# Reshaping a helical minibinder for a bacterial ABM domain protein

A binder at this site had to reconcile charge with grease. The target, a bacterial ABM domain-containing protein, presented a helix on which arginines and small polar residues stood among exposed hydrophobic ones, beside a strand with backbone groups available for hydrogen bonding. Covering such a surface displaces water from polar groups that then need new partners. All structures and binding outcomes described here were computed, and none was measured.

Target sequence: MAVKILIKRKFKHGNIQAASRFVINNRSGAMQQPGYISSETLRSIDDKDKILVVSMWENMEAWEAWKNSEIRKANVAELNDYLIGEAEYERYSLGLPLE

Starting minibinder, 87 residues: MSAEERFERRHLPLSQRIARYILRRARGEPIDEAEVEAEMRRVRAEAERLKTEAERLGFGKDEDYQAMISYLQTKAASVASNRRLAQ

Predicted structure:
């Protein structure tokens, strides 16, 4: 079952520009993974230091494989130096009427 | 508008056009295969134009942006051939 993964990140003031390369690299890496469908990166209108990534995967197994990959872990570790706190993850299945 | 934003405005809609067919197949929805082939051909043509635009934007040798363009071509071809990207 296809899933959407929302990743909310708050950057230290002024650091989005410095972090952009790592964000772009992480997205291109995800695109090369089995089960990747799509993603978009959104900036909060209300908080210019806040970024939302919405990605879609064929199933949770595909997402978990990418999330737990050594490549992603390394990229996230580097990105964490630019963040306030930790990234917040939310996971959604597609469709409303499941039960 | 930055070069990155200009690229994203072009790339995102193409990726979404591909994703719609991936999801329709996954849901078992009836699909006209000739329609899929024609739409994916249009997506690939637009991806080629995006590659040219990326070169003008300064991304011609940027491995990440080239991978994002390559994704469009590869995925659209896979969807058109009715081959699932099982990997």
């Amino acid at each position: 079952m296809a899933v959407k993964i929302l990743i909310k990140r708050k950057f230290k003031h002024g650091n989005i520009q410095a972090a952009s390369r790592f964000v772009i690299n992480n997205r291109s890496g995800a695109m090369q993974q089995p089960g990747y469908i799509s993603s978009e990166t959104l900036r909060s209108i209300d908080d210019k230091d806040k970024i939302l990534v919405v990605s879609m995967w064929e199933n949770m197994e595909a997402w978990e494989a990418w999330k737990n990959s050594e490549i992603r872990k390394a990229n996230v570790a580097e990105l964490n130096d630019y963040l306030i706190g930790e990234a917040e993850y939310e996971r959604y299945s597609l469709g409303l009427p499941l039960e | 508008m930055s070069a990155e934003e200009r690229f994203e405005r072009r790339h995102l809609p193409l990726s979404q056009r591909i994703a719609r067919y991936i999801l329709r197949r996954a849901r078992g929805e009836p699909i006209d295969e000739a329609e899929v082939e024609a739409e994916m051909r249009r997506v690939r043509a637009e991806a080629e134009r995006l590659k040219t635009e990326a070169e003008r934007l300064g991304f011609g040798k940027d491995e990440d942006y080239q991978a994002m363009i390559s994704y469009l071509q590869t995925k659209a071809a896979s969807v058109a051939s009715n081959r699932r990207l099982a990997q």

In the starting model, the binder's first helix paired E8 with target R27 and laid H11, L12, I22 and L23 against target M31, E40, I37 and M56, respectively. Binder D62, in a loop, and D64, on the third helix, formed salt bridges with target R21. Further along that helix, Y65, M68 and Y71 covered the target from I24 to I37. Each variant was made from the current lead, the best design up to that point, and compared with it.

## E8K, A19Q and K75R

These swaps together were predicted to diminish binding, and the starting design remained the lead. No reliable complex emerged. Lysine at position 8 put a positive charge where glutamate had paired with target R27, a plausible liability. Binder A19 had only grazed target I37 and S38, and K75 target Y36 and E58, but their swaps could not be judged separately.

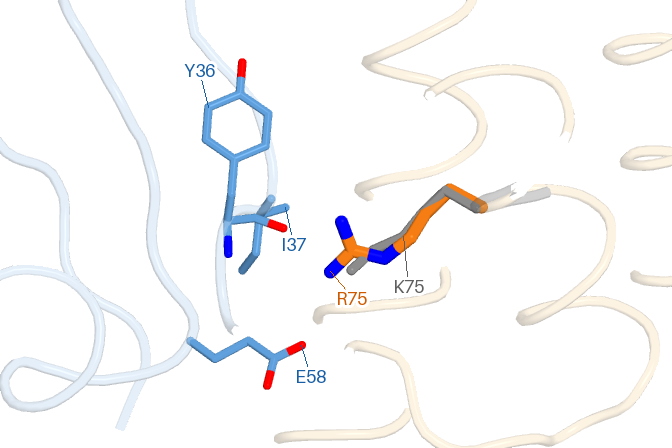
K75R near target Y36, I37 and E58, overlaid on the earlier pose, with the old side chain gray, the new one orange and target residues blue. These views use one predicted model apiece and draw its polar contacts as dashes; a bond that most other predictions lack is treated as absent in the text.

## E8Y, A19M and Y65D

This variant was expected to be a far weaker binder and was dropped. Its placement on the target was uncertain. Tyrosine could not reproduce the E8 salt bridge, aspartate replaced a ring that had rested on target I24, and methionine added bulk near the target strand. Any of these might have contributed.

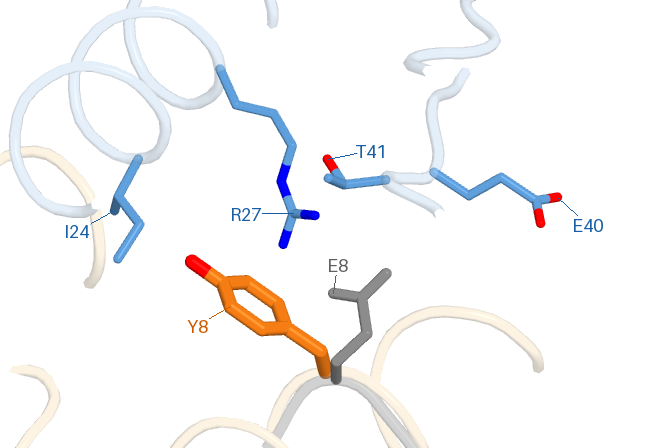
E8Y overlaid on the earlier pose, beside target I24, R27, E40 and T41.

## L12T

Predicted affinity rose with L12T, which became the current lead. Leucine had lain against target E40, whereas threonine donated or accepted a hydrogen bond at a new partner, target R27. A small hydroxyl-bearing side chain probably suited this charged patch better than a purely hydrocarbon one.

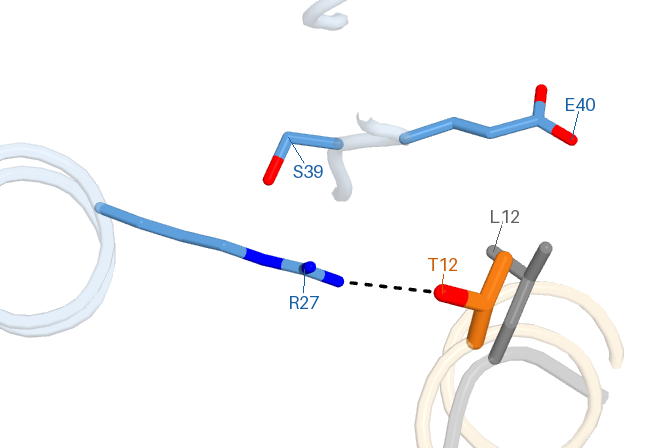
L12T with target R27, S39 and E40.

## Y65F

Y65F underperformed in silico and was not kept. Removing the hydroxyl left the ring only brushing target I24, and binder M68 lost its contact with target R27. Elsewhere, binder E4 reached target R21 and I24, and E8 hydrogen-bonded to target T41. Those gains apparently did not offset the looser fit of the third helix.

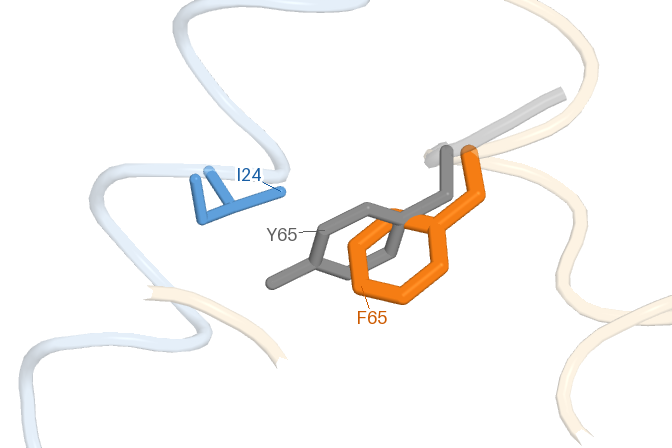
Y65F beside target I24.

## Y71L

By the model, Y71L was less likely to bind, so the lead stood. Tyrosine had covered target M31 and Y36 and hydrogen-bonded to the backbone of target I37. Leucine kept M31 and added Q32, but no longer held Y36 or the strand, while binder D64 slipped off target I24. The missing backbone bond may have been costly in this setting.

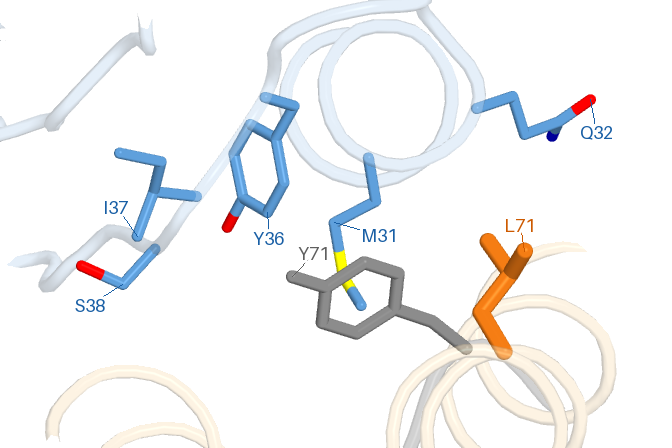
Y71L among target M31, Q32, Y36, I37 and S38.

## D64K, A67L and Y71D

Predicted affinity fell steeply for this rejected combination, which had no dependable binding geometry. D64 had paired with target R21 and hydrogen-bonded to N25 and S28, and lysine reversed its charge. Aspartate at 71 replaced the ring over target M31 with a carboxylate, while leucine enlarged a residue that had skimmed target S28 and Q32. Their separate effects were unresolved.

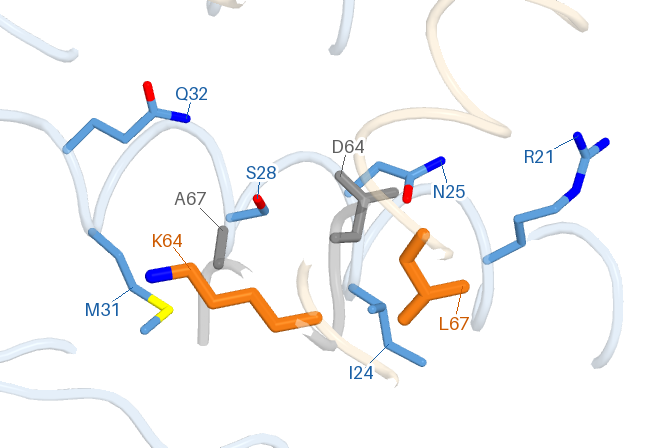
D64K and A67L with target R21, I24, N25, S28, M31 and Q32.

## E4W

E4W left predicted binding essentially unchanged, and the lead was retained. Glutamate had made no consistent target contact, whereas tryptophan settled against target I24. Extra hydrophobic coverage from this end of the first helix thus brought no evident benefit.

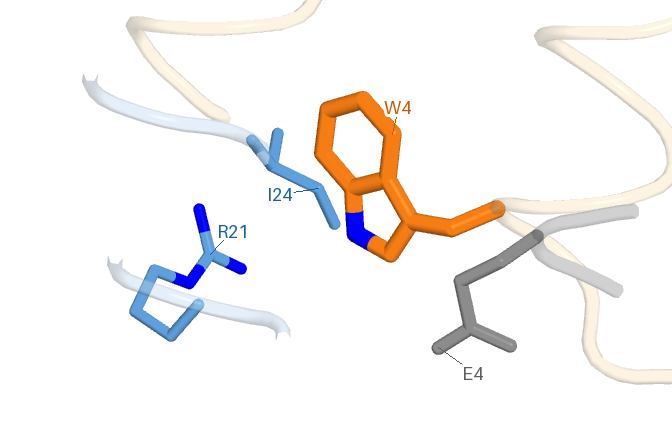
E4W near target R21 and I24.

## A26L and Y65F

This pair was predicted to boost binding and became the current lead. Alanine at 26 had made no steady contact, but leucine reached target E58, presumably using that side chain's hydrocarbon portion. F65 now sat against target I24, as the tyrosine had, and binder E4 joined it there. Because Y65F alone had lowered predicted affinity on the same parent, the comparison pointed to L26, either by itself or in cooperation with F65.

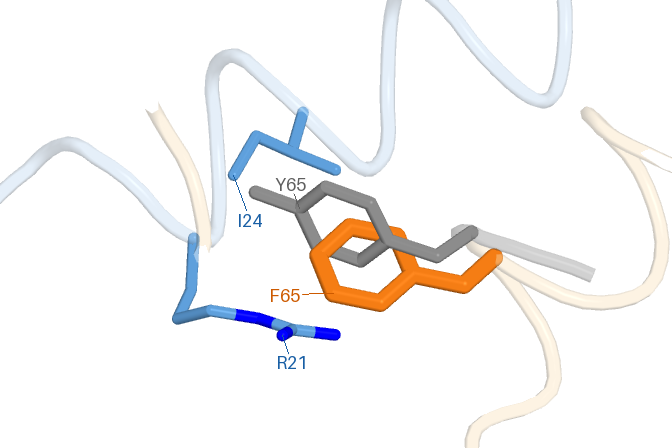
Y65F with target R21 and I24.

## E8R, D64S and F65E

The variant carrying these swaps was much less likely to bind, by the model, and was discarded without a trustworthy pose. It removed the acidic partners at 8 and 64 from target R27 and R21, and substituted a charge for the ring on target I24. Electrostatic and hydrophobic complementarity were probably both compromised.

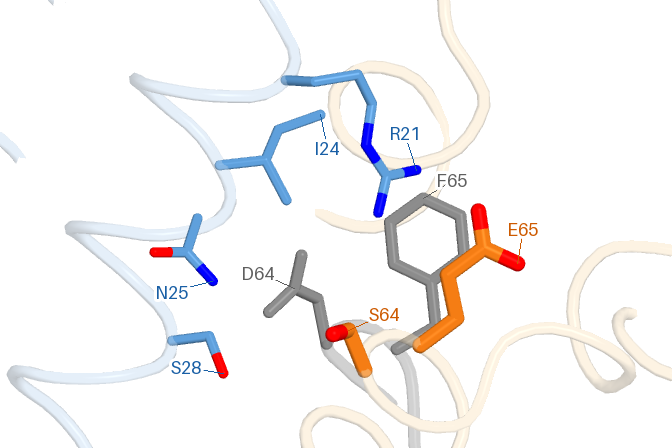
D64S and F65E overlaid on the earlier pose, with target R21, I24, N25 and S28.

## M68S

M68S was expected to be a weaker binder and was set aside. Methionine had stretched across target S28 and M31. Serine instead hydrogen-bonded to target R27, but binder T12 lost its own bond to that arginine and H11 lost contact with target M31. The long, flexible side chain seemed to provide packing that a new polar bond could not replace.

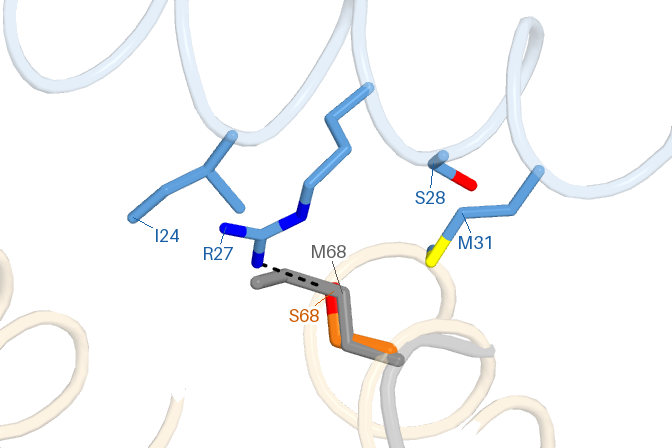
M68S facing target I24, R27, S28 and M31.

## E8P, I22L and D62A

These swaps underperformed severely in silico and were not carried forward. The model found no convincing arrangement of the chains. Proline and alanine removed carboxylates that had paired with target R27 and R21, and proline could also have distorted the first helix. I22L altered the branching against target I37, with an effect that could not be isolated.

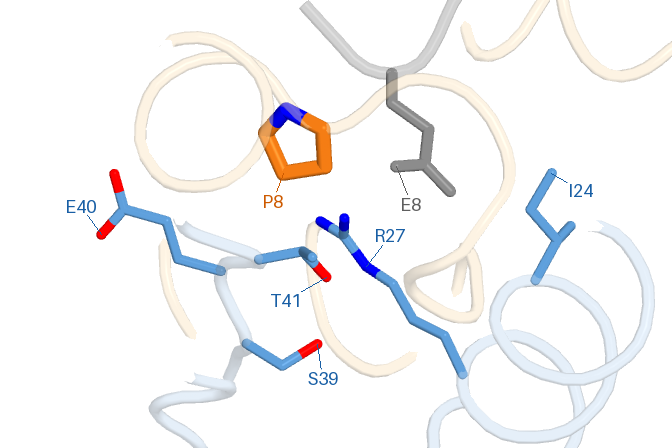
E8P overlaid on the earlier pose, near target I24, R27, S39, E40 and T41.

## F65A and Y71M

A large fall in predicted affinity ruled out this pair. With the docking uncertain, only the old contacts offered an explanation. The third helix had lost both the ring on target I24 and the ring on target M31 and Y36, along with the hydroxyl that bonded to the target's I37 backbone.

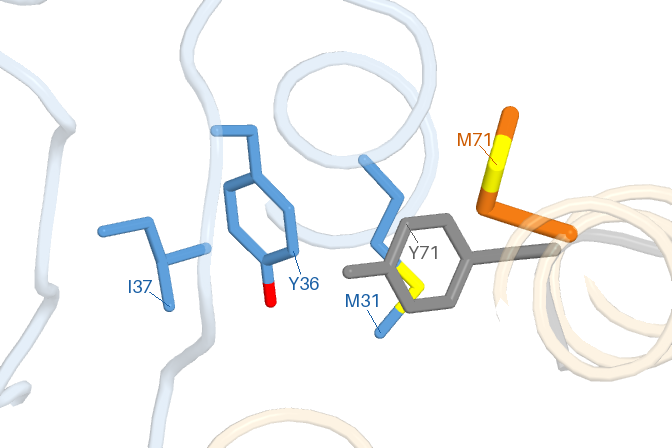
Y71M overlaid on the earlier pose, with target M31, Y36 and I37.

## E8R

E8R alone was predicted to diminish binding drastically, so glutamate stayed. The swap exchanged a salt bridge to target R27 for a like charge, and no credible complex remained. This isolated result suggested that pairing with R27 was central, consistent with the poor predictions for every combination that had replaced E8.

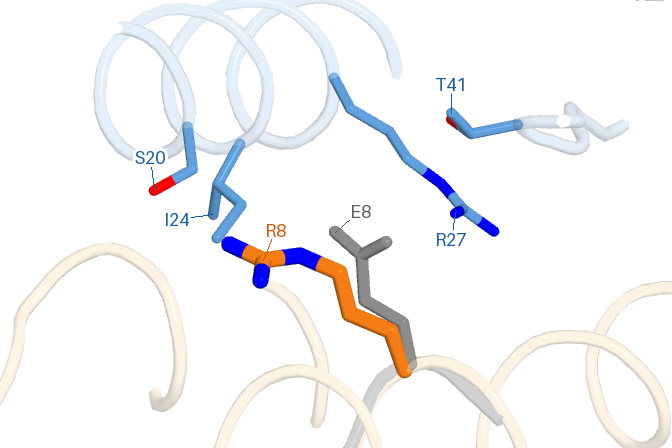
E8R overlaid on the earlier pose, beside target S20, I24, R27 and T41.

## E4Y and D64Y

The double tyrosine variant was expected to bind far more weakly and was rejected. Y4 touched target I24, as E4 had. Y64 still lay on target I24 and S28 but gave up the salt bridge to R21 and the hydrogen bond to N25. Binder F65 and M68 also lost contact with target I24 and S28, respectively. Given the earlier tolerance of tryptophan at 4, position 64 was the likelier cause, though it was not tested alone.

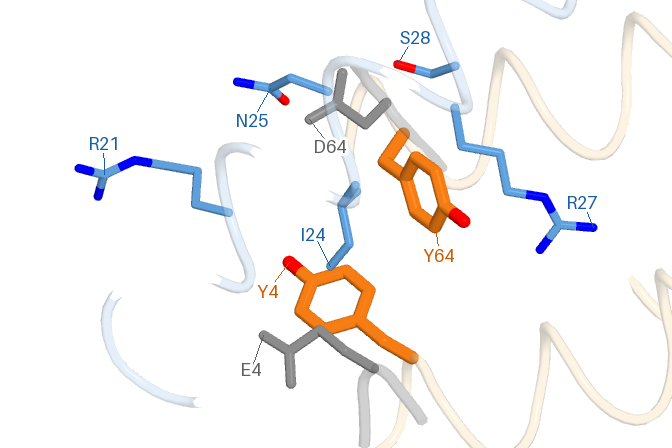
D64Y and E4Y with target R21, I24, N25, R27 and S28.

## E4R, E5D and I22N

Predicted affinity dropped sharply with these swaps, leaving the lead in place and the variant's pose undetermined. Arginine at 4 brought positive charge near target R21, and asparagine made the contact with hydrophobic target I37 polar. E5D shortened an acid that had scarcely reached target R43. The first two changes looked less compatible, but that remained an inference.

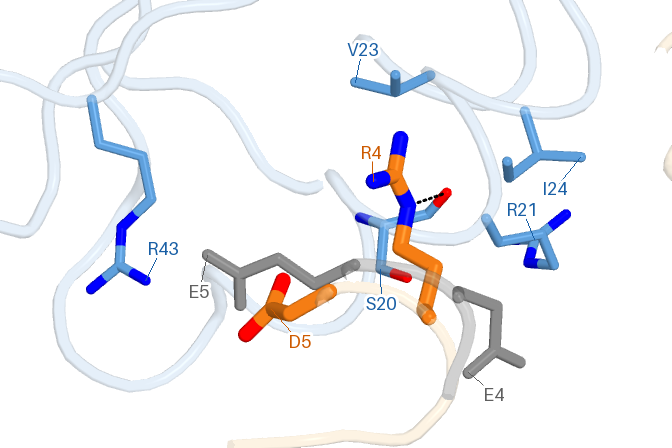
E4R and E5D overlaid on the earlier pose, with target S20, R21, V23, I24 and R43.

## S15L, R20P and Y71L

This combination outperformed the current lead in silico and replaced it. Serine at 15 had only skirted target I37 and S38, whereas leucine packed against R27 and S38, plausibly filling space between the target's helix and strand. Binder position 20 made no steady contact before or after. L71 again traded target Y36 and the I37 backbone for Q32 while keeping M31.

Binder E4 gained contacts with target S20 and R21, and H11 gained a hydrogen bond to target R27, although D64 lost its bond to target N25. Since Y71L had been unfavorable on an earlier lead, L15 was an attractive explanation, but no variant isolated it.

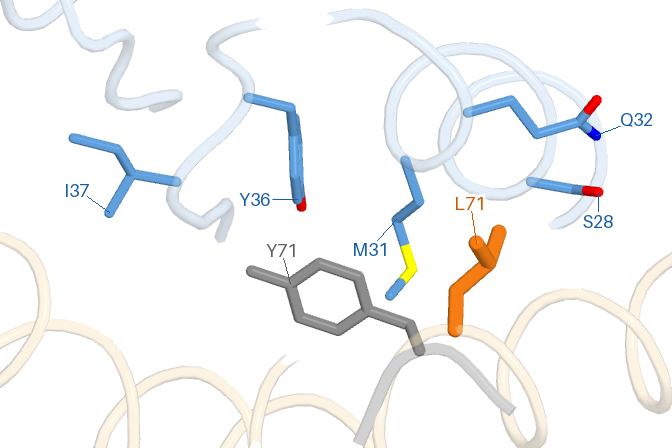
Y71L with target S28, M31, Q32, Y36 and I37.

## L15S and D64N

These swaps made binding much less likely, by the model, and neither was kept. Serine withdrew from target R27 and only grazed the strand. Asparagine hydrogen-bonded to target N25 and S28 but, being neutral, lost the R21 salt bridge, and it no longer touched I24. Binder K75 also came away from target Y36. Hydrogen bonds apparently could not make up for the combined loss of charge and packing.

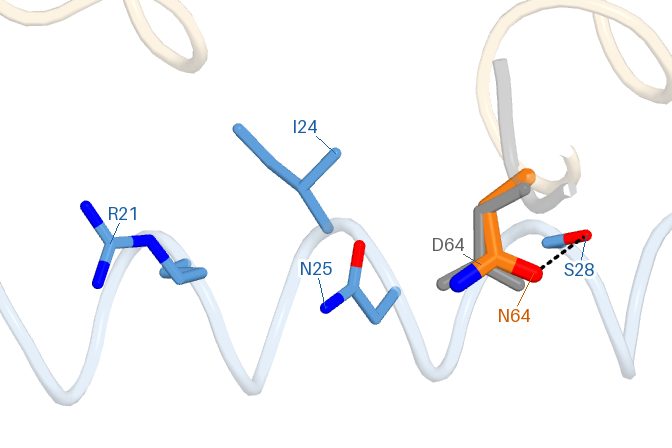
D64N with target R21, I24, N25 and S28.

## E4R and H11L

This pair was predicted to weaken binding greatly and was abandoned, with no well-defined complex to inspect. In the current lead, E4 formed a salt bridge with target R21, while H11 bonded to target R27 and touched M31. Arginine would be expected to repel R21, and leucine could not supply the hydrogen bond, so either swap could have mattered.

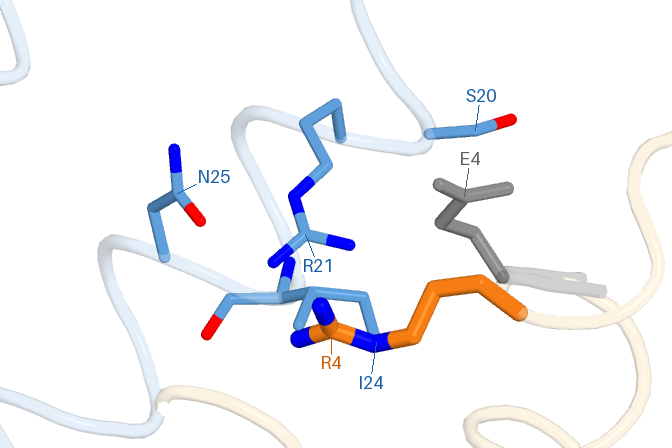
E4R overlaid on the earlier pose, near target S20, R21, I24 and N25.

## A19F

A19F underperformed by a wide margin in silico and was not adopted. Alanine had hardly met target I37 and S38, whereas phenylalanine pressed against S38 and M56, and binder D64 lost contact with target I24. The ring may have wedged the binder out of position, although the contacts alone did not explain so large a decline.

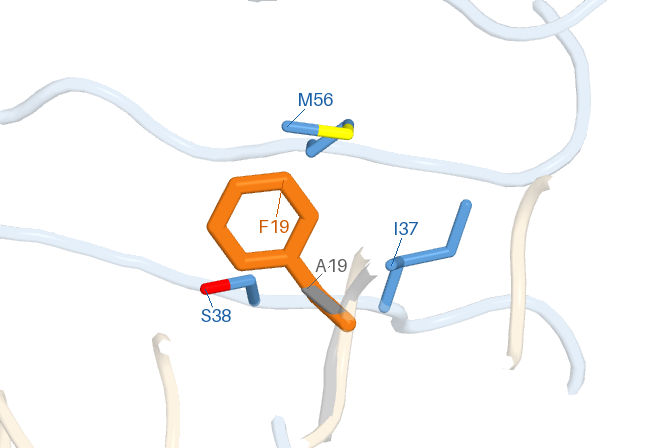
A19F against target I37, S38 and M56.

## The final design and the preferences of the site

The best design overall carried L12T, S15L, R20P, A26L, Y65F and Y71L. Its interface was modelled with confidence, and it was expected to be a far stronger binder than the start.

Final sequence: MSAEERFERRHTPLLQRIAPYILRRLRGEPIDEAEVEAEMRRVRAEAERLKTEAERLGFGKDEDFQAMISLLQTKAASVASNRRLAQ

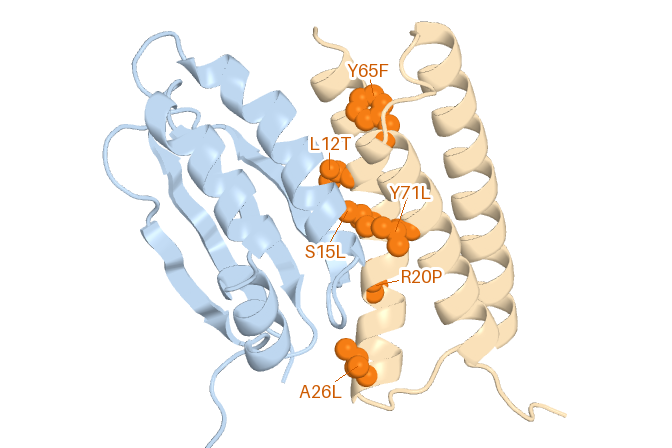
The final complex, with the target pale blue, the binder pale orange and side chains that differ from the start as orange spheres.

The predictions favored acidic partners for the target's arginines: binder E8 for R27, and D64, accompanied by D62 and E4, for R21. Target R27 also accommodated hydrogen bonds from T12 and H11, with L15 lying alongside. Around this polar network, the favored design placed an aromatic ring at 65 on target I24 and a long hydrophobic side chain at 68 across I24, R27, S28 and M31. Aliphatic residues at 22, 23 and 26 covered target I37, M56 and E58, while leucine at 71 met target M31 and Q32.

The clearest things to avoid, according to the predictions, were positive charge at binder position 8, a bulky ring at 19 and a short polar residue at 68. Every variant that replaced D64 also fared poorly, though always alongside other swaps. Phenylalanine at 65 and leucine at 71 were favored only in combination with further changes, so their value appeared to depend on the surrounding interface.